# Fitting a minibinder to an SGNH hydrolase surface

The surface this binder covers is mostly loops, with charged and polar side chains scattered among a few hydrophobic ones. It belongs to an SGNH hydrolase-type esterase domain-containing protein from Lentisphaerota, and the 83-residue minibinder meets it with helices 1 and 2. Every structure and binding outcome here is predicted by computer rather than measured.

Target sequence: MSPRSCIPCPKIENDAYDWYKRHETRCELTKKNSYDIVFIGDSITHFWADEDGVTHGVEVWREYYGRRRVLNLGFGFDRTQNVLWRLEHGELDGQCPKLVVLNIGTNQFSATPNYPCDTSADAAEGIKAVIARLRAMFPETELIVMAVLPRGTKEMEYREKISETNAIVREYAKTLPHTEYLDLSARFTYPDGSLKRELYRDCLTHLTPAGYRIWAEALEPRIRHILKED

Starting binder: MEDEEEYLESILEKFLKAYIRIQENLEYKKKGEPFSREQFEFSFDLAKDYFEEIAKYVDPDSPEYKEIAAIYKAMKDAYKENR

Predicted structure:
Amino acid sequence: MSPRSCIPCPKIENDAYDWYKRHETRCELTKKNSYDIVFIGDSITHFWADEDGVTHGVEVWREYYGRRRVLNLGFGFDRTQNVLWRLEHGELDGQCPKLVVLNIGTNQFSATPNYPCDTSADAAEGIKAVIARLRAMFPETELIVMAVLPRGTKEMEYREKISETNAIVREYAKTLPHTEYLDLSARFTYPDGSLKRELYRDCLTHLTPAGYRIWAEALEPRIRHILKED
Amino acid sequence: MEDEEEYLESILEKFLKAYIRIQENLEYKKKGEPFSREQFEFSFDLAKDYFEEIAKYVDPDSPEYKEIAAIYKAMKDAYKENR
């Protein structure tokens, strides 16, 4: 039996935004436009480009991506199964991007009354399912799979599960064509494993503009190469 | 004018949804259901940012501001009590 992380599922959480309307709006965008770069993920991706995201990443997003044809498919609180559902329900139909950047999986470990924590193995299966779906949809598209960033204190259960999940996904990504694994974890932690607080919001999960700048800078050489801007 | 009003209404809506989510998480904790401290803190982090943005457009002496500030104070108190 497939883990729930691999079974396409619409809205799970009682989000602060209208999840279905955001999906609908994104489907309208992909019907009318062609995008060279697509970012897929959860709240960390969502708030990078949120136009009313007054505190997160929008200034960095505009600086790096405002002149490019880039689509943000970050959906707050999304898990791997939500991404599978969105891909199955038209979010990228008709698209042929040059690059997809995927950052998903942290919410597999965010227990709510609607969703118990996944094991590290089940979280990895969910991320691998999204990767496999993207490879099937876009055989020639370059895919950058981001390691799930560390969050919480080093004593938190999330840190070990994240590390275990990342190791599995990293090895899987190596087996695939047009697929890169990018792990920025060392840029977000001190040697003792504690988080660099200036890169995180007080929740120790979401990023400040400085955190997004690290991510944008890490991607930029590869983006310039893929878009033939170098 | 119309764009600014729509923007403020959007931010206010998100602020209020963050408040509702904080209350729901506190109810989960009270009932012994799963409570995600990190997501509780995320909701408060959003509420703080949205409140600060709202404060740029609303007269602090107005009844509207006082109502929003009272809601934000309730969130701050809940955050201190549960962090």

## 1. E33F

Q: What happens when E33F puts an aromatic ring in the loop between these helices?

A: The variant ranks lower than the start. Binder Glu33 has no lasting target contact, and the variant cannot be placed reliably, so contacts do not explain the drop.

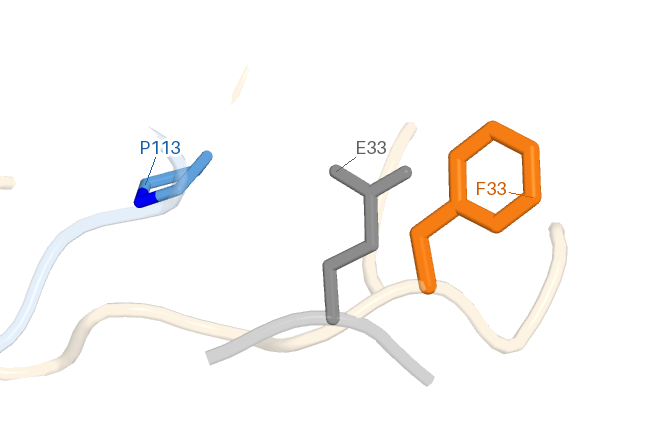
E33F near target Pro113, with the old side chain gray, the new one orange and target residues blue. Only one of the repeated predictions is pictured each time, with dashes for its possible hydrogen bonds; the text goes by what most predictions agree on, which may be fewer bonds.

## 2. E53H

Q: How does E53H, trading an acid for histidine in helix 2, fare?

A: Predicted affinity is about the same, and the change is not kept. Both side chains rest against target Val54, suggesting that this contact needs no negative charge.

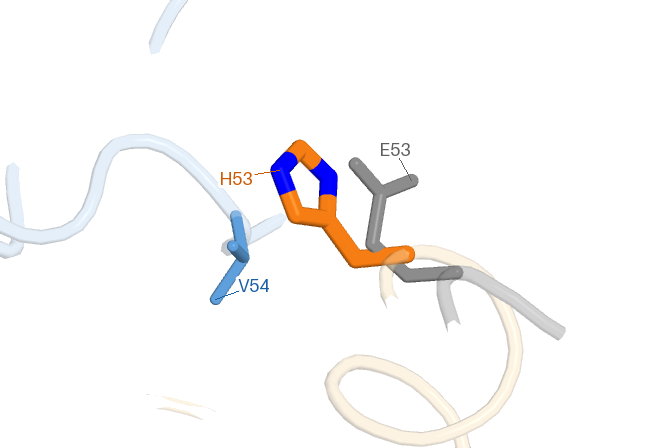
E53H beside target Val54.

## 3. S36I

Q: What does S36I do by adding a branched hydrophobic group to the binder's loop?

A: It underperforms in silico and is dropped. Binder Ser36 only grazes target Ala111. Isoleucine may suit the loop poorly, but there is no dependable pose to check.

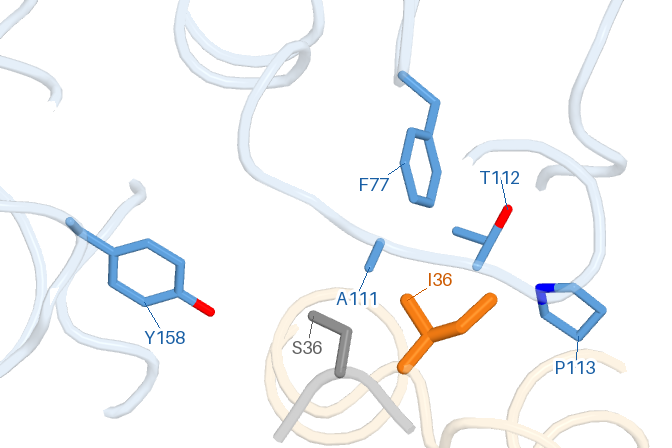
S36I with target Ala111, Thr112 and Pro113.

## 4. E33Y

Q: How does the loop take E33Y, an aromatic ring with a hydroxyl?

A: The modelled interaction gets weaker, with no clear placement, so the start stays. Both rings cost something where binder Glu33 has no steady partner, hinting at an effect on the loop itself.

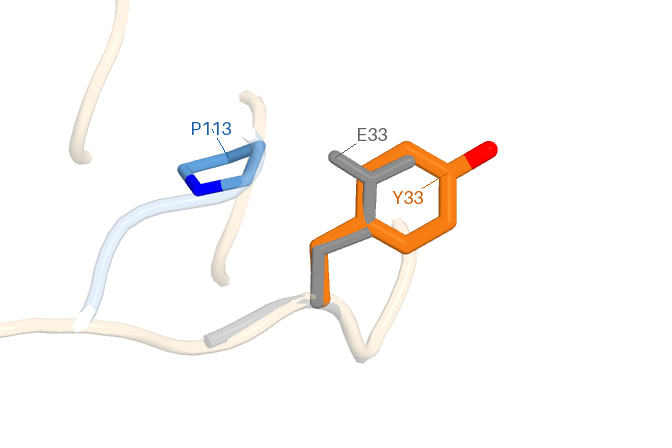
E33Y near target Pro113, overlaid on the earlier pose.

## 5. S36D

Q: What if S36D gives the loop a short acid?

A: The ranking hardly moves, and serine stays. Binder Asp36 leans on target Pro113 but sits near the like charge of target Glu13. Binder Lys17 and Glu24 also lose their contacts with target Ala16 and Asn14, so gains and losses may cancel.

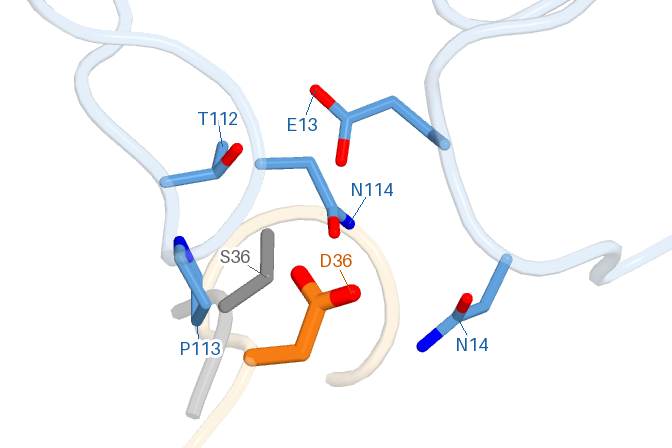
S36D with target Glu13, Asn14 and Pro113, the old binder overlaid on the new pose.

## 6. E33A/E38K/D45M

Q: What follows when E33A/E38K/D45M replaces acids in the loop and helix 2?

A: Predicted affinity is far lower, and the variant, which has no trustworthy pose, is discarded. In the start, binder Glu38 hydrogen-bonds to target Tyr158 and binder Asp45 forms a salt bridge with target Arg201. Removing these acids is a plausible cause, though no change is tested alone.

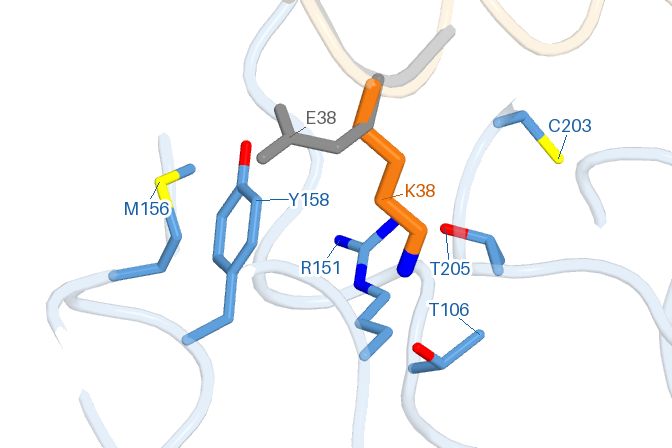
E38K near target Arg151 and Tyr158, overlaid on the earlier pose.

## 7. Y7N/I11E/L46N

Q: How does Y7N/I11E/L46N, making both helices more polar, compare?

A: It ranks lower and is not kept. Binder Tyr7 and Ile11 originally lie against target Asp52, and binder Leu46 against target Phe47. Lost packing or repulsion from the new acid could be responsible, but the variant's position is uncertain.

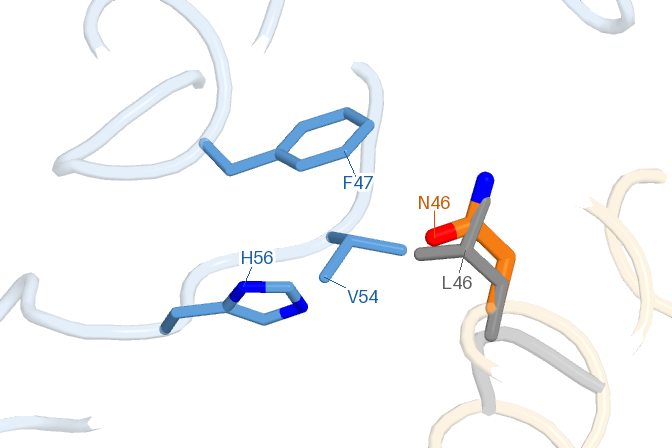
L46N with target Phe47, Val54 and His56.

## 8. R21K/E38Q/E41I

Q: What comes of R21K/E38Q/E41I, which swaps a base in helix 1 and removes two charges from helix 2?

A: It performs about equally in silico, so the start remains the best design so far. Binder Lys21 hydrogen-bonds to the backbone of target Asn14, which arginine only brushes, while binder Glu24 loses its bond there. Binder Gln38 keeps the bond to target Tyr158 and adds one to Arg151. Binder Ile41 touches target Cys203 as glutamate does.

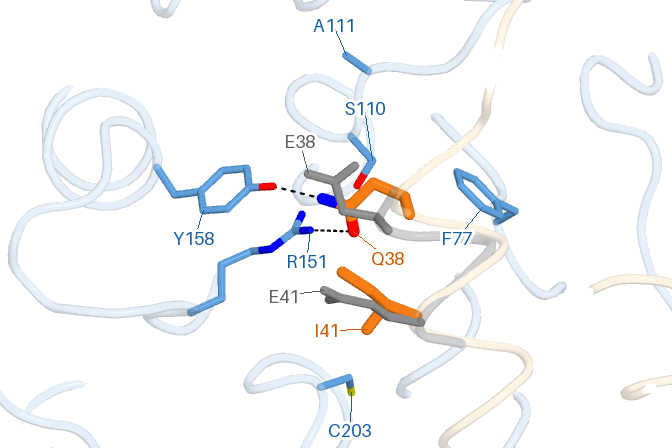
E38Q/E41I with target Arg151, Tyr158 and Cys203, the old binder overlaid on the new pose.

## 9. Y7A/I11K/K14Y

Q: What is the effect of resurfacing helix 1 with Y7A/I11K/K14Y?

A: The modelled interaction gets weaker, and the changes are dropped. All three original residues contact target Asp52, binder Lys14 through a salt bridge. No reliable pose emerges, but disrupting this cluster is a likely cost.

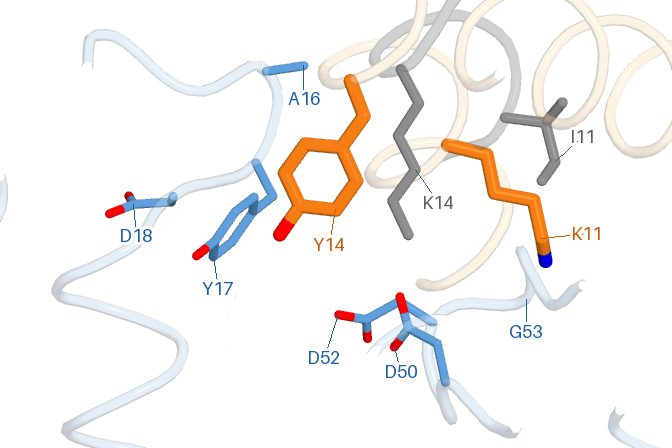
I11K/K14Y with target Tyr17, Asp50 and Asp52.

## 10. Y28W/F42E/S43F

Q: Y28W/F42E/S43F enlarges a ring in helix 1 and puts an acid and a ring side by side in helix 2; how does it fare?

A: It ranks higher and becomes the best design so far. Binder Trp28 covers target Thr112 as well as Pro113. Binder Glu42 gives up phenylalanine's contacts with target Ser43 and Phe47, keeps His206 and adds Cys203, despite lying near the like charge of Asp15. Binder Phe43 rests on target Asp15, whereas serine has no steady partner. Broader aromatic packing may help, but the credit belongs to the set.

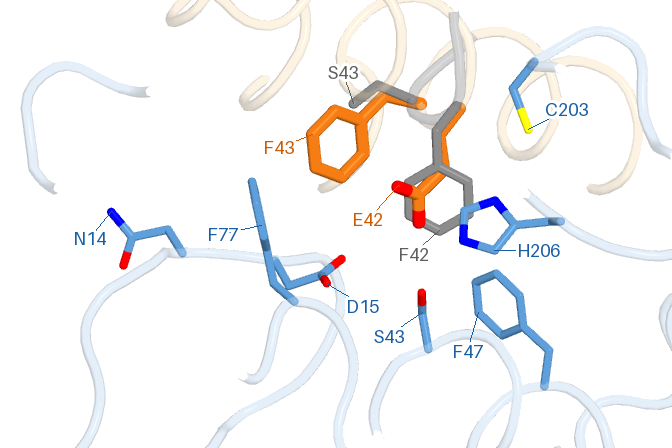
F42E/S43F with target Asp15, Phe47, Cys203 and His206.

## 11. K17Y/E33P/F43Y

Q: What happens when K17Y/E33P/F43Y adds a tyrosine to each helix and a proline to the loop?

A: The variant underperforms heavily in silico and is set aside. Beforehand, binder Lys17 and Phe43 contact target Ala16 and Asp15, and binder Glu33 skims target Pro113. Crowding or a stiffened loop might matter, but no credible pose settles it.

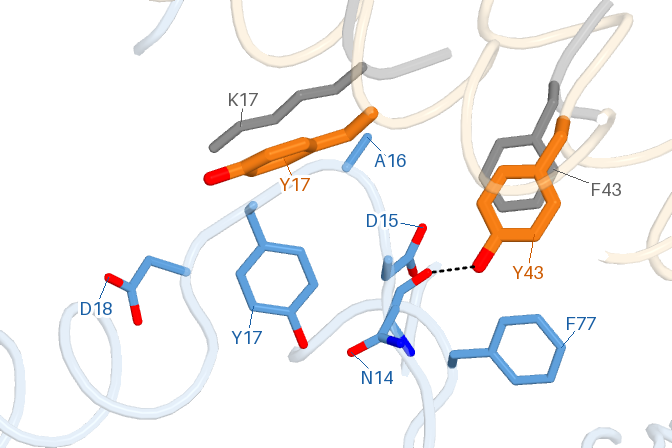
K17Y/F43Y with target Asp15, Ala16 and Phe77.

## 12. R21K/E24I/E42A

Q: How about R21K/E24I/E42A, which swaps a base and removes an acid from each helix?

A: Predicted affinity is much lower, the placement is unresolved, and nothing is kept. The changes remove binder Arg21, which bonds to the target's Asp15 backbone, and binder Glu42, which meets target Cys203 and His206. Binder Glu24 has no steady contact at this stage. R21K also appears in the neutral variant 8, tentatively pointing to the other two changes.

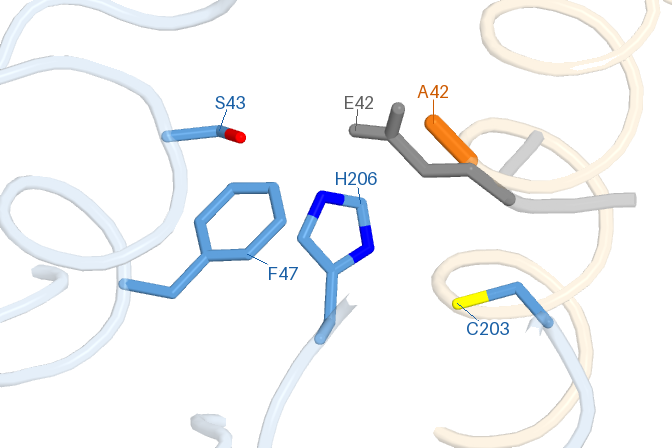
E42A with target Cys203 and His206.

## 13. K17N

Q: What does K17N, a shorter and neutral side chain in helix 1, do?

A: The modelled interaction gets stronger, and the change is carried forward. Binder Asn17 keeps lysine's packing against target Ala16 and adds a hydrogen bond to its backbone, while binder Lys14 now touches that alanine too. A short amide seems well matched to this loop's backbone.

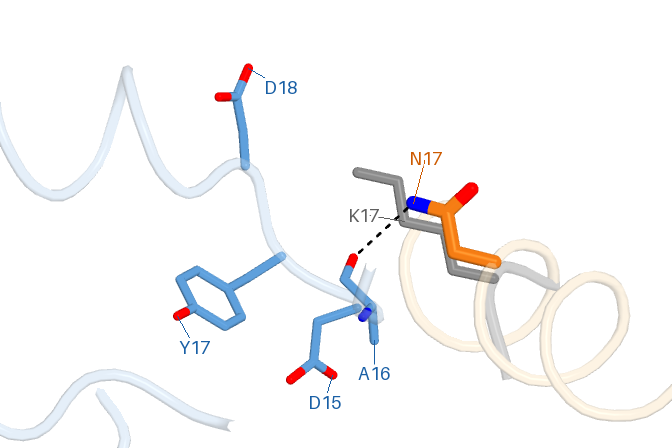
K17N with target Asp15, Ala16 and Tyr17.

## 14. Q39I

Q: How does helix 2 respond when Q39I trades an amide for a hydrocarbon?

A: Predicted affinity is higher, making this the best design so far. Binder Ile39 still sits against target Phe77 and Ser110, though without glutamine's hydrogen bond to the serine. A nonpolar group probably suits the ring better. Elsewhere, binder Arg21 leaves target Asp15 to pair with Glu13, and binder Arg21 and Glu24 both hydrogen-bond to target Asn14.

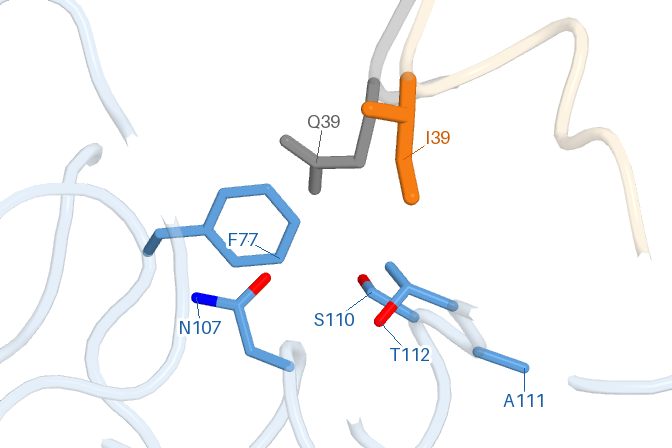
Q39I with target Phe77 and Ser110.

## 15. Y7L/A18K/E42Q

Q: What results from Y7L/A18K/E42Q, with leucine and lysine in helix 1 and an amide in helix 2?

A: It ranks far lower and is dropped. Binder Leu7 still touches target Asp52 but loses tyrosine's bond to its backbone. Binder Lys18 gains a salt bridge with target Asp15, where alanine merely grazes Ala16, and binder Gln42 keeps glutamate's contacts. Elsewhere, binder Glu24 loses target Asn14, and binder Asp45 nears the like charge of target Asp202. These mixed shifts do not readily explain so large a fall.

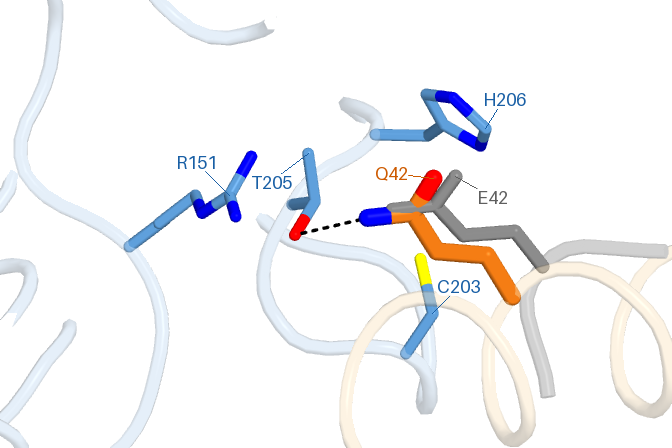
E42Q with target Cys203, Thr205 and His206.

## 16. K14R/E38D/L46I

Q: What do the conservative swaps K14R/E38D/L46I do across the two helices?

A: The variant outperforms the best design so far in silico and is kept. Binder Arg14 shifts lysine's salt bridge from target Asp52 to Asp50 while still touching Asp52. Binder Glu38 by now only rests on target Met156, whereas its shorter replacement pairs with target Arg151 and hydrogen-bonds to Tyr158. Binder Ile46 preserves the contact with target Phe47, and binder Ser10 and Ser36 gain bonds to the target backbone. Better polar geometry is a reasonable inference, though no single change is isolated.

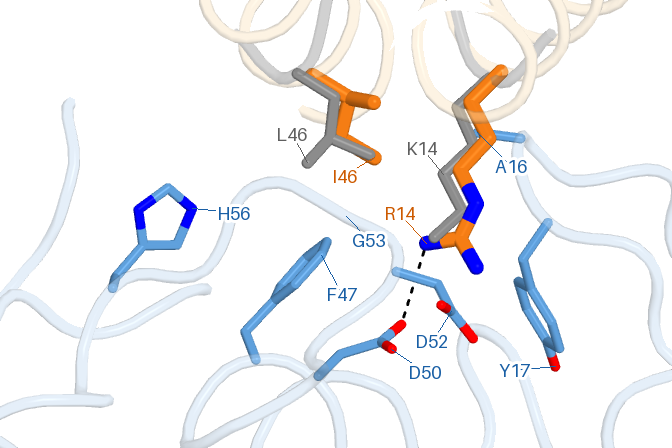
K14R/L46I with target Phe47, Asp50 and Asp52.

## The resulting design

Variant 16 is the best overall. It carries K14R/K17N/Y28W/E38D/Q39I/F42E/S43F/L46I and ranks far higher than the start, with a confidently predicted interface.

Final binder: MEDEEEYLESILERFLNAYIRIQENLEWKKKGEPFSRDIFEEFFDIAKDYFEEIAKYVDPDSPEYKEIAAIYKAMKDAYKENR

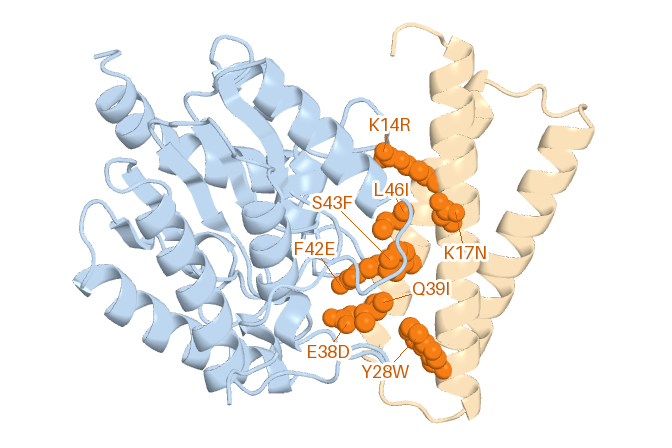
The whole final complex, with the target pale blue, the binder pale orange and changed side chains as orange spheres.

## What this target wants

On binder helix 1, the predictions favor polar groups that match the target's acidic loops: Arg14 facing target Asp50, Arg21 facing target Glu13, and a short amide at position 17 for the target's Ala16 backbone. A broad ring at binder position 28 covers target Thr112 and Pro113.

On helix 2, they favor hydrophobic side chains at positions 39, 43 and 46, against target Phe77 and Phe47. Binder acids surround these, with Asp38 at target Arg151, Asp45 and Asp49 at target Arg201, and Glu42 at target Thr205 and His206. Of these choices, only binder Asn17 and Ile39 are supported by single changes.

The predictions disfavor aromatic rings at binder position 33 and isoleucine at 36. They also disfavor the combinations that remove the acid at 42 or 45, make 46 polar, or replace Tyr7 along with other helix 1 residues.